Nanobody variants against a gammaproteobacterial HEPN domain-containing protein

Target, a HEPN domain-containing protein from Gammaproteobacteria: MSERGTGELILTLGEDFQRCYTNVLKDIEEGEKQEDGTTLADHEFNARQLVRAGFAYIEGVSFSLKVAAIDDAIDNGIELTQAEIDLAFEVSHQLNDKGEIVAVSAHINLTKNIKFAFNLYSKAHQLNKAFHAGGAWWGDFKKAIKIRDRLMHPRSPEDLDIEPSEVITVISAVRGFEALLTEYVEVKA

Starting nanobody binder, numbered sequentially along its chain: QVQLQESGGGLVQAGGSLRLSCAASGYTFSIINMGWYRQAPGKEREFVAAILLLGSTNYADSVKGRFTISRDNAKNTVYLQMNSLKPEDTAVYYCAALTSFSRYSFDYWGQGTQVTVSS

Backbone model:
């Protein structure tokens, strides 16, 4: 396997999130201790970075699960449809100006992509699991998506403000996502 | 190549505790998932506990509440704190690491450490 693969991608994205998480925890402790100066502006920057890093991690893992599922389906003799393969690689097909078929990048909605990634992985490894959106973390994840969308498409300065409860929501979503991941990913015995 | 070395096994009376360690060396930049598996004589190897990069954990039902997995990323080391040990926990315990989510990429295993729990 290549040295620069999805493992390195996930490590980098996870380390980015861990750095942002550490900064936010430090801000929470310091803010309660009444530091002067520009402490609030730094805290809001760190909170926005946490949200961005959290979603980058979730999206990177979701893609890496799909790639792993494709690779492992071949080894397990599990047949995947062309539609599953196309969705795993996030491509669709169009005709160019010469009437030739070309593959182009396709956007996939994040919640649908996560469900698909886990289901495809389960199929490739015969885990007999179907994705289930149980528990508080899925609700927090949907709230976290709204927070991310506000940051990515701001219409006013207030859209960039992150409340402490929103930070907690995003952390809960990322931790819940990783906890679910542990139920699917095991070392082959 | 990643090399895994377990330590901390031994003989203990039922109700006792042990702490296993697994140190990873070599090319560890890509280790995403680390965990513990065990194999009793005549049985297949079974999952015990896993910990992911961000610290999320999963446990086999048989060890929940008694075993705790933790990870020190700076040392590339995973620990398994085993409390309230039972004779049924007697097994060779293996540390394992994955460098991708593919189960058929490079899976790395230690040589194992014996845990024996006497009545």
């Amino acid at each position: 396997m290549s040295e620069r693969g999805t493992g390195e991608l996930i490590l980098t994205l996870g380390e980015d999130f861990q750095r942002c998480y550490t900064n936010v925890l430090k801000d929470i402790e310091e803010g309660e201790k009444q530091e002067d100066g520009t402490t609030l502006a730094d805290h809001e920057f760190n909170a926005r970075q946490l949200v961005r890093a959290g979603f980058a991690y979730i999206e990177g893992v979701s893609f890496s699960l799909k790639v792993a599922a494709i690779d492992d389906a071949i080894d397990n003799g599990i047949e995947l449809t062309q539609a599953e393969i196309d969705l795993a690689f996030e491509v669709s097909h169009q005709l160019n100006d010469k009437g030739e078929i070309v593959a182009v990048s396709a956007h996939i909605n994040l919640t649908k992509n996560i469900k698909f990634a886990f289901n495809l992985y389960s199929k490739a490894h015969q885990l007999n699991k179907a994705f289930h959106a149980g528990g508080a973390w899925w609700g927090d994840f949907k709230k976290a998506i709204k927070i991310r969308d506000r940051l990515m498409h701001p219409r006013s300065p207030e859209d960039l403000d992150i409340e402490p409860s929103e930070v907690i929501t995003v952390i809960s979503a990322v931790r819940g996502f990783e906890a679910l991941l542990t139920e699917y990913v095991e070392v082959k015995a | 190549q990643v090399q895994l070395q377990e330590s901390g096994g031994g003989l203990v009376q039922a109700g006792g505790s042990l702490r296993l360690s697994c140190a990873a060396s070599g090319y560890t930049f890509s280790i995403i998932n680390m965990g513990w598996y065990r194999q009793a004589p005549g049985k297949e190897r079974e999952f015990v506990a896993a910990i992911l990069l961000l610290g999320s954990t999963n446990y086999a039902d048989s060890v929940k509440g008694r075993f705790t997995i933790s990870r020190d990323n700076a040392k590339n080391t995973v620990y398994l704190q085993m409390n309230s040990l039972k004779p049924e926990d007697t097994a060779v315990y293996y540390c394992a690491a994955l460098t991708s989510f593919s189960r058929y990429s490079f899976d790395y295993w230690g040589q194992g450490t014996q845990v024996t729990v006497s009545s």

All structures and outcomes here were computed, and none was confirmed by experiment.

The first variant combined p.Leu52Asn and p.Ala97Met. Binder Leu52, in CDR2, lay against target Glu178, Leu181 and Thr182, while Ala97 in CDR3 had no steady contact. With these substitutions, the binder was expected to bind less tightly than the starting design, which remained the baseline. No reliable pose emerged. A polar amide may have suited the leucine's nonpolar contacts poorly, though neither substitution was tested alone.

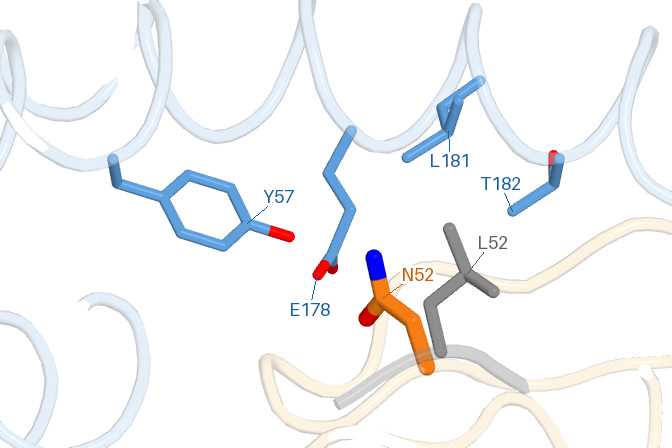
Close-up of p.Leu52Asn laid onto the earlier pose, with the old side chain gray, the new one orange, and target Glu178, Leu181 and Thr182 blue. In every panel, a dashed line is a polar contact in that particular model; a bond that most other predictions lack is treated as absent in the text.

Next, p.Leu54Val shortened a CDR2 leucine that touched target Gly14, Phe17, Gln18, Tyr57 and Glu178, and whose backbone hydrogen-bonded to Glu178. It rendered the binder less sticky toward the target in the prediction. The complex could not be placed with confidence. Valine probably lacked the reach to fill this space between target helices.

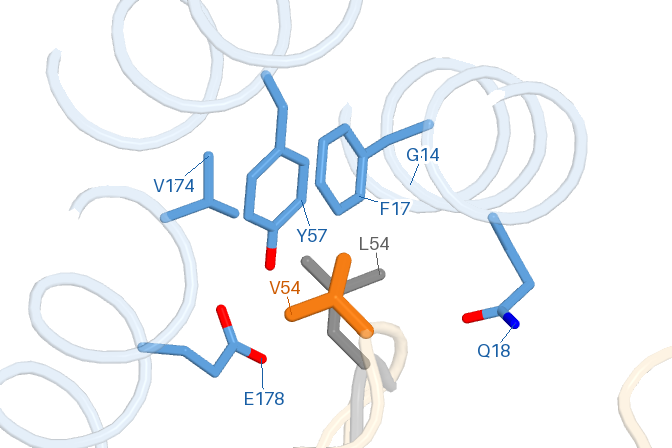
Close-up of p.Leu54Val with target Gly14, Phe17, Gln18, Tyr57 and Glu178.

The substitutions p.Thr57Leu and p.Tyr104His came together. Binder Thr57 only grazed target Thr182, whereas Tyr104 in CDR3 rested on target Asp72, Asp75 and Asn76 and hydrogen-bonded to Asn76. In this variant, the predicted bond with the target was weaker than in the baseline. Its pose was uncertain. The smaller histidine ring may have covered that polar patch less well, but the new leucine could also have contributed.

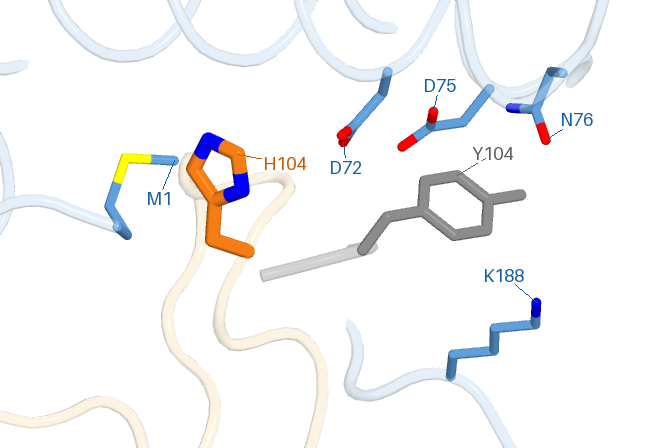
Close-up of p.Tyr104His laid onto the earlier pose, with target Asp72, Asp75 and Asn76.

Another variant paired p.Gly55Tyr with p.Thr57Leu in CDR2. The Gly55 backbone hydrogen-bonded to target Glu178, and Thr57 brushed target Thr182. With this pair, the binder was expected to bind less tightly. No dependable pose was found. Glycine permits backbone turns that tyrosine resists, so loop strain was plausible, although p.Thr57Leu was again a possible cause.

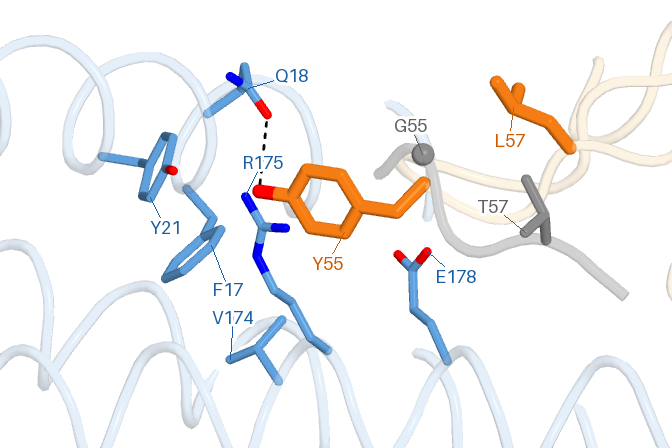
Close-up of p.Gly55Tyr and p.Thr57Leu with target Phe17, Tyr21, Arg175 and Glu178.

Then came p.Phe29Ser with p.Leu52Met. Phe29 in CDR1 lay against target Glu8 and Leu11, and Leu52 against target Glu178, Leu181 and Thr182. The pair made the modelled binder stickier, and both were carried into the baseline. Ser29 only skimmed target Gly7, Glu8 and Leu11, while Met52 kept the leucine's partners. Binder Ser30 now touched target Gly7, binder Thr99 made a backbone-to-backbone hydrogen bond with that glycine, and binder Ser56 reached target Ala179. Removing the ring, or adding a flexible methionine, may have let the loops settle closer.

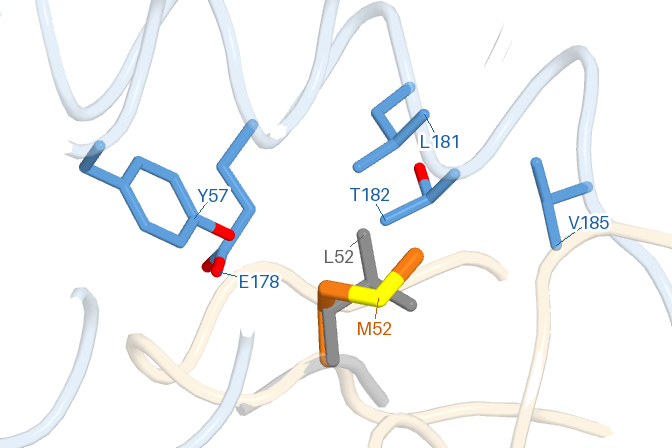
Close-up of p.Leu52Met with target Glu178, Leu181, Thr182 and Val185.

On this baseline, p.Ser56Tyr was combined with p.Phe101Asp. Binder Ser56 hydrogen-bonded to target Glu178 and the Ala179 backbone. Phe101 in CDR3 sat among target Ile10, Val61, Ser64, Leu65, Leu181 and Val185, its backbone bonded to Tyr121. The variant's computed bond with the target was far weaker. It had no trustworthy pose. Burying a carboxylate in that largely hydrophobic pocket would probably be costly, and tyrosine might have crowded the serine's site.

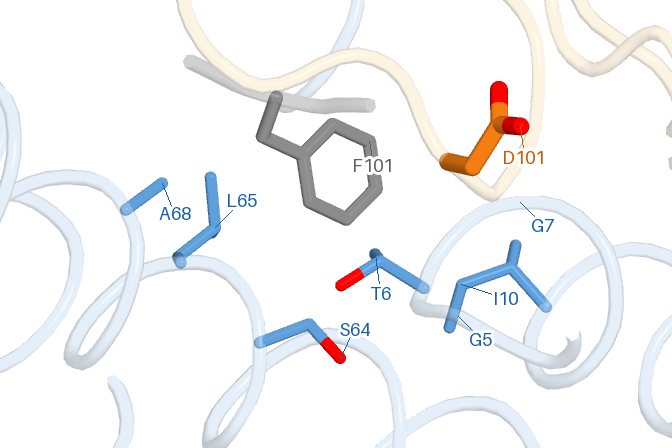
Close-up of p.Phe101Asp laid onto the earlier pose, with target Ile10, Ser64 and Leu65.

The next variant carried p.Leu54Phe, p.Asn58Met and p.Asp107Gly. Binder Leu54 filled the space by target Phe17 and Tyr57, Asn58 hydrogen-bonded to the target Thr182 backbone, and Asp107 touched target Val187. The binder was expected to bind far less tightly. Its placement was unresolved. An oversized ring, a lost amide hydrogen bond and a looser CDR3 were all possible reasons.

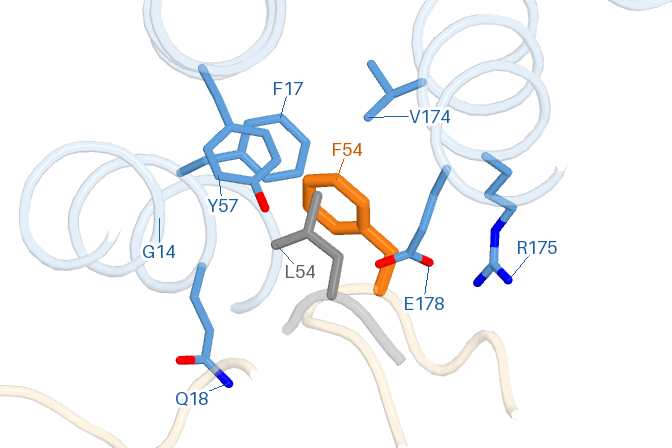
Close-up of p.Leu54Phe with target Phe17, Gln18, Tyr57 and Glu178.

Tried alone, p.Ser100Asp replaced a CDR3 serine in faint contact with target Thr6. It left the binder less sticky in the prediction. Asp100 hydrogen-bonded to Thr6, but the backbone bond between binder Thr99 and target Gly7 disappeared. The new bond apparently did not repay that loss or the cost of drawing a charge away from water.

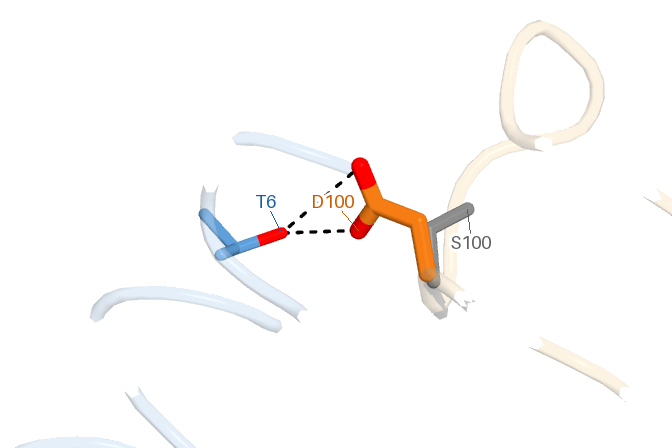
Close-up of p.Ser100Asp with target Thr6.

Also in CDR3, p.Phe101Tyr was paired with p.Asp107Ile. Phe101 occupied the pocket around target Val61, Leu65 and Leu181, and Asp107 lay against target Val187. In this variant, the predicted bond was far weaker than in the baseline. No convincing pose appeared. The pocket may have had no room or partner for an added hydroxyl, though the isoleucine's share was unknown.

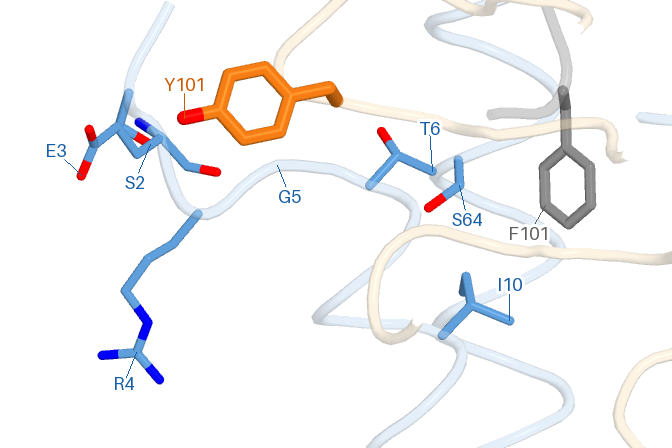
Close-up of p.Phe101Tyr laid onto the earlier pose, with target Thr6, Ile10 and Ser64.

The substitutions p.Ser30Tyr, p.Leu53Phe and p.Leu98Trp put an aromatic ring into each CDR. Ser30 had touched target Gly7, Leu53 target Leu11 and Gly14, and Leu98 target Val187. With all three, the binder was expected to bind much less tightly. It could not be positioned reliably. Glycines let a partner approach a helix closely, so extra bulk opposite them may have held the binder away.

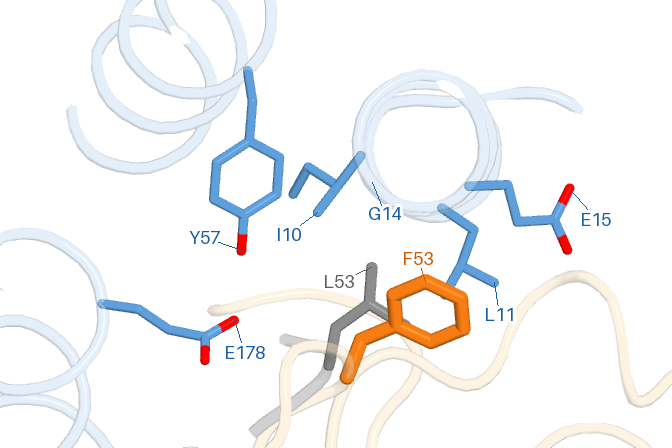
Close-up of p.Leu53Phe with target Leu11, Gly14, Tyr57 and Glu178.

Next were p.Thr57Ala and p.Ala96Ile. Binder Thr57 scarcely reached target Thr182, and Ala96 contacted target Val187. The pair rendered the modelled binder about as sticky as before, and the baseline was kept. Both new residues retained those contacts, while framework Trp109 lost its contact with target Val187. The larger isoleucine may simply have traded one nonpolar contact for another.

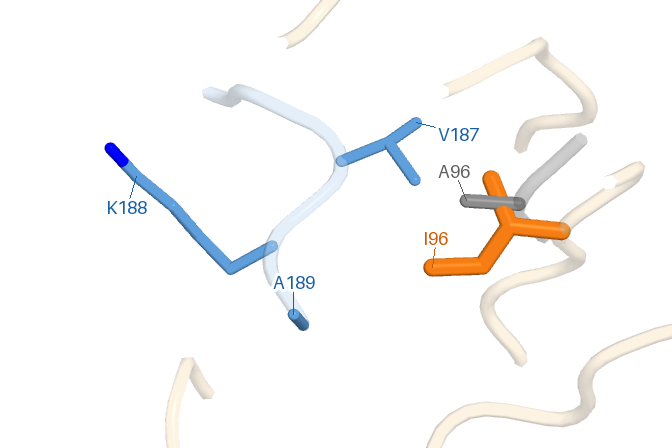
Close-up of p.Ala96Ile with target Val187, Lys188 and Ala189.

The single substitution p.Leu53Val trimmed a CDR2 side chain resting on target Leu11 and Gly14. The predicted bond with the target was far stronger, and this variant became the baseline. Val53 kept those partners, reached target Tyr57 and hydrogen-bonded through its backbone to target Glu178. Binder Met52 gained target Val185 and binder Ser100 settled against target Thr6, although binder Ser56 lost target Ala179. In this pose, the compact valine probably let CDR2 sit deeper.

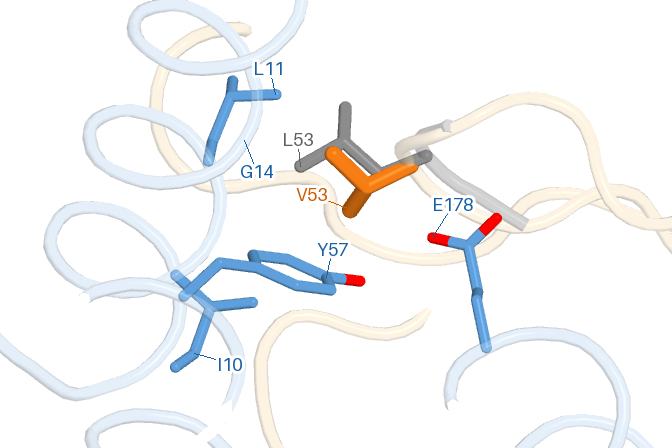
Close-up of p.Leu53Val with target Leu11, Gly14, Tyr57 and Glu178.

In CDR1, p.Tyr27Phe removed the hydroxyl from a tyrosine that hydrogen-bonded to target Glu8. With it, the binder was expected to bind less tightly. Phe27 found no steady partner, and binder Ser100 lost its packing against target Thr6. With the loop arranged this way, the hydroxyl seemed to be what tied the ring to the target.

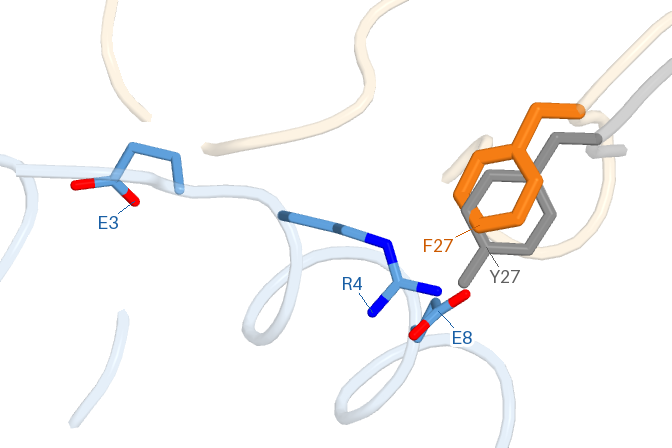
Close-up of p.Tyr27Phe with target Glu3, Arg4 and Glu8.

The following variant combined p.Tyr27Phe, p.Ile32Pro and p.Val53Leu. Tyr27 bonded to target Glu8, Ile32 touched target Gly7 and Ile10, and Val53 met target Leu11, Gly14, Tyr57 and Glu178. Together the substitutions made the binder stickier in the prediction, and all three entered the baseline.

The pose shifted. Phe27 and Pro32 both lay on target Leu11, while Leu53 touched target Gly14, Gln18, Tyr57 and Glu178 and kept the backbone bond to Glu178. Binder Ser30 left target Gly7 and, along with the binder Ile31 backbone, hydrogen-bonded to target Gln18. Binder Asn33 bonded to target Tyr57, and framework Tyr37 let go of target Val187. Since Phe27 and Leu53 had each fared worse in single comparisons, proline may have reshaped CDR1 into a pose that suited them, but it was never tested alone.

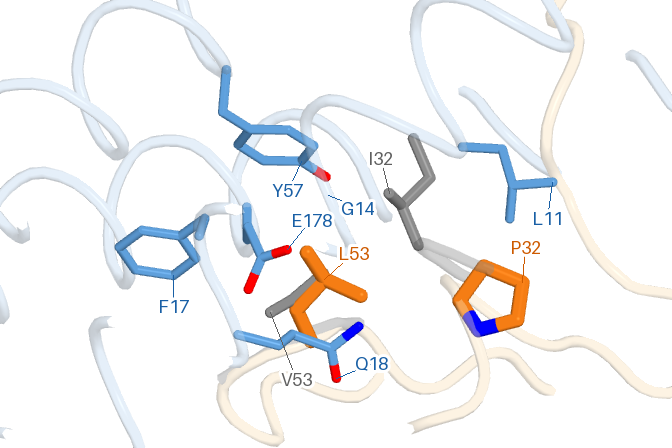
Close-up of p.Val53Leu and p.Ile32Pro, the earlier binder laid onto the variant's pose, with target Leu11, Gly14, Gln18 and Tyr57.

Then p.Leu54Val was paired with p.Ser102Gly. Binder Leu54 now lay among target Phe17, Tyr21, Val174 and Arg175. Binder Ser102 touched target Ala68 and hydrogen-bonded to target Asp72 and, through its backbone, Lys188. The variant's computed bond was far weaker than the baseline's. No clear pose resulted. Valine may again have been too short, while glycine removed a hydroxyl and could have loosened CDR3.

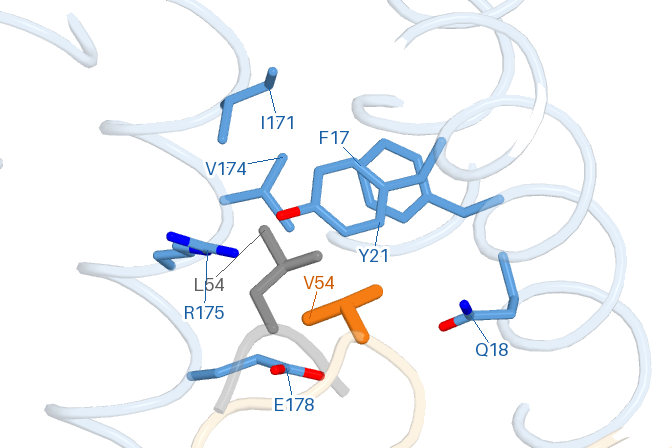
Close-up of p.Leu54Val with target Phe17, Tyr21, Val174 and Arg175.

Another variant joined p.Ser56Ile and p.Thr99Gln. Binder Ser56 sat against target Ala179, and Thr99 against target Gly7 and Leu11. With these substitutions, the binder was expected to bind far less tightly. Its contacts could not be assigned reliably. Both positions faced a very small target residue, so either larger side chain might have obstructed a close fit.

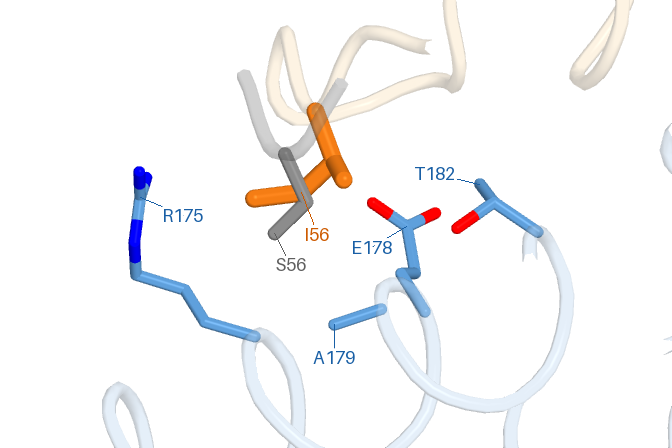
Close-up of p.Ser56Ile with target Arg175, Glu178, Ala179 and Thr182.

The substitutions p.Ile31Val and p.Arg103Ser shortened residues whose backbones hydrogen-bonded to target Gln18 and Asp72, respectively. Arg103 also lay along target His125 and Val187. The pair left the modelled binder less sticky. Both backbone bonds survived, and Ser103 added a hydrogen bond to the target Val187 backbone, but the arginine's packing was gone. That loss was a likely cause, although the valine's effect was not separated.

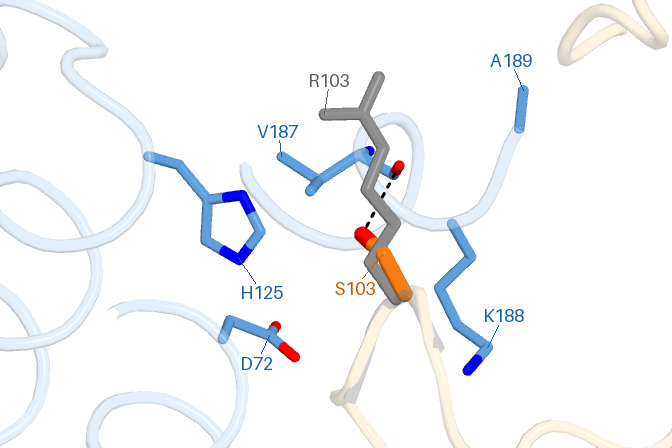
Close-up of p.Arg103Ser with target Asp72, His125 and Val187.

A further variant carried p.Ser30His, p.Leu53Tyr and p.Thr99Leu. Ser30 hydrogen-bonded to target Gln18, Leu53 touched target Gly14, Gln18, Tyr57 and Glu178, and Thr99 met target Gly7 and Leu11. The predicted bond with the target was far weaker than in the baseline. His30 merely rested on Gln18, and binder Ile31 lost its backbone bond there. Tyr53 kept its backbone bond to Glu178 but packed only against Gly14 and Tyr57. Leu99 retained the threonine's partners, and binder Ser56 gained target Glu178. The added bulk probably disrupted the hydrogen bonding around target Gln18.

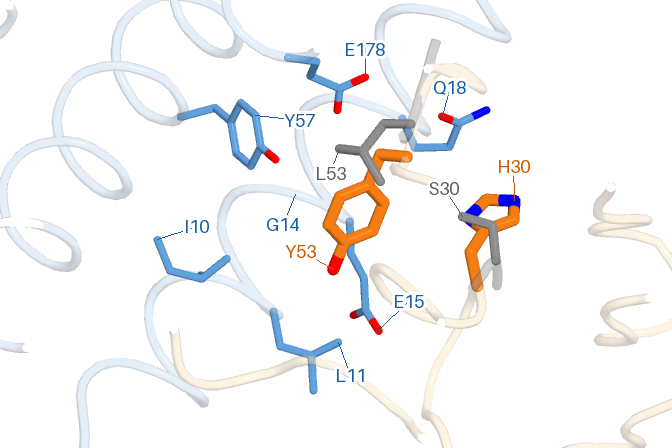
Close-up of p.Leu53Tyr and p.Ser30His with target Gly14, Gln18, Tyr57 and Glu178.

The best design of the series carried p.Tyr27Phe, p.Phe29Ser, p.Ile32Pro and p.Leu52Met, with position 53 back at leucine. It was predicted to bind far more tightly than the start, with a confidently modelled interface.

Final sequence: QVQLQESGGGLVQAGGSLRLSCAASGFTSSIPNMGWYRQAPGKEREFVAAIMLLGSTNYADSVKGRFTISRDNAKNTVYLQMNSLKPEDTAVYYCAALTSFSRYSFDYWGQGTQVTVSS

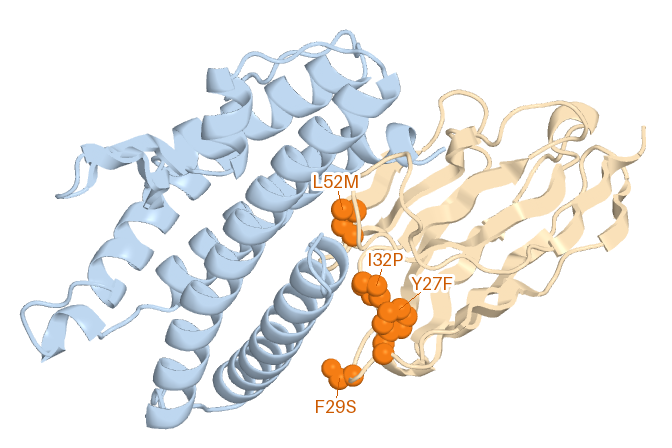
The whole final complex, with the target pale blue, the binder pale orange and the side chains that differ from the start as orange spheres.

Overall, the predictions favored closely fitted nonpolar side chains against the target's helices. In CDR2, these were Met52 against target Leu181 and Thr182, leucine at 54 beside target Phe17, and an aliphatic residue at 53 over target Gly14. Valine suited position 53 in the earlier pose, while leucine served alongside Phe27 and Pro32, which covered target Leu11. In CDR3, they favored phenylalanine at 101 in the pocket of target Val61, Leu65 and Leu181, and the long Arg103 side chain against target His125 and Val187.

Around this core, the favored design offered hydrogen bonds from Ser30 and the Ile31 backbone to target Gln18, Asn33 to target Tyr57, the CDR2 backbone to target Glu178, Asn58 to target Thr182, Ser102 to target Asp72 and Tyr104 to target Asn76. Binder Asp107 formed a salt bridge with target Lys188.

Single substitutions argued against valine at binder position 54, aspartate at 100, and removing the Tyr27 hydroxyl while it bonded to target Glu8. Less certainly, because they came in combinations, the predictions disfavored asparagine at 52, aromatic rings at 53 to 55, a charge or hydroxyl at 101, and bulky residues at 30, 56 and 99.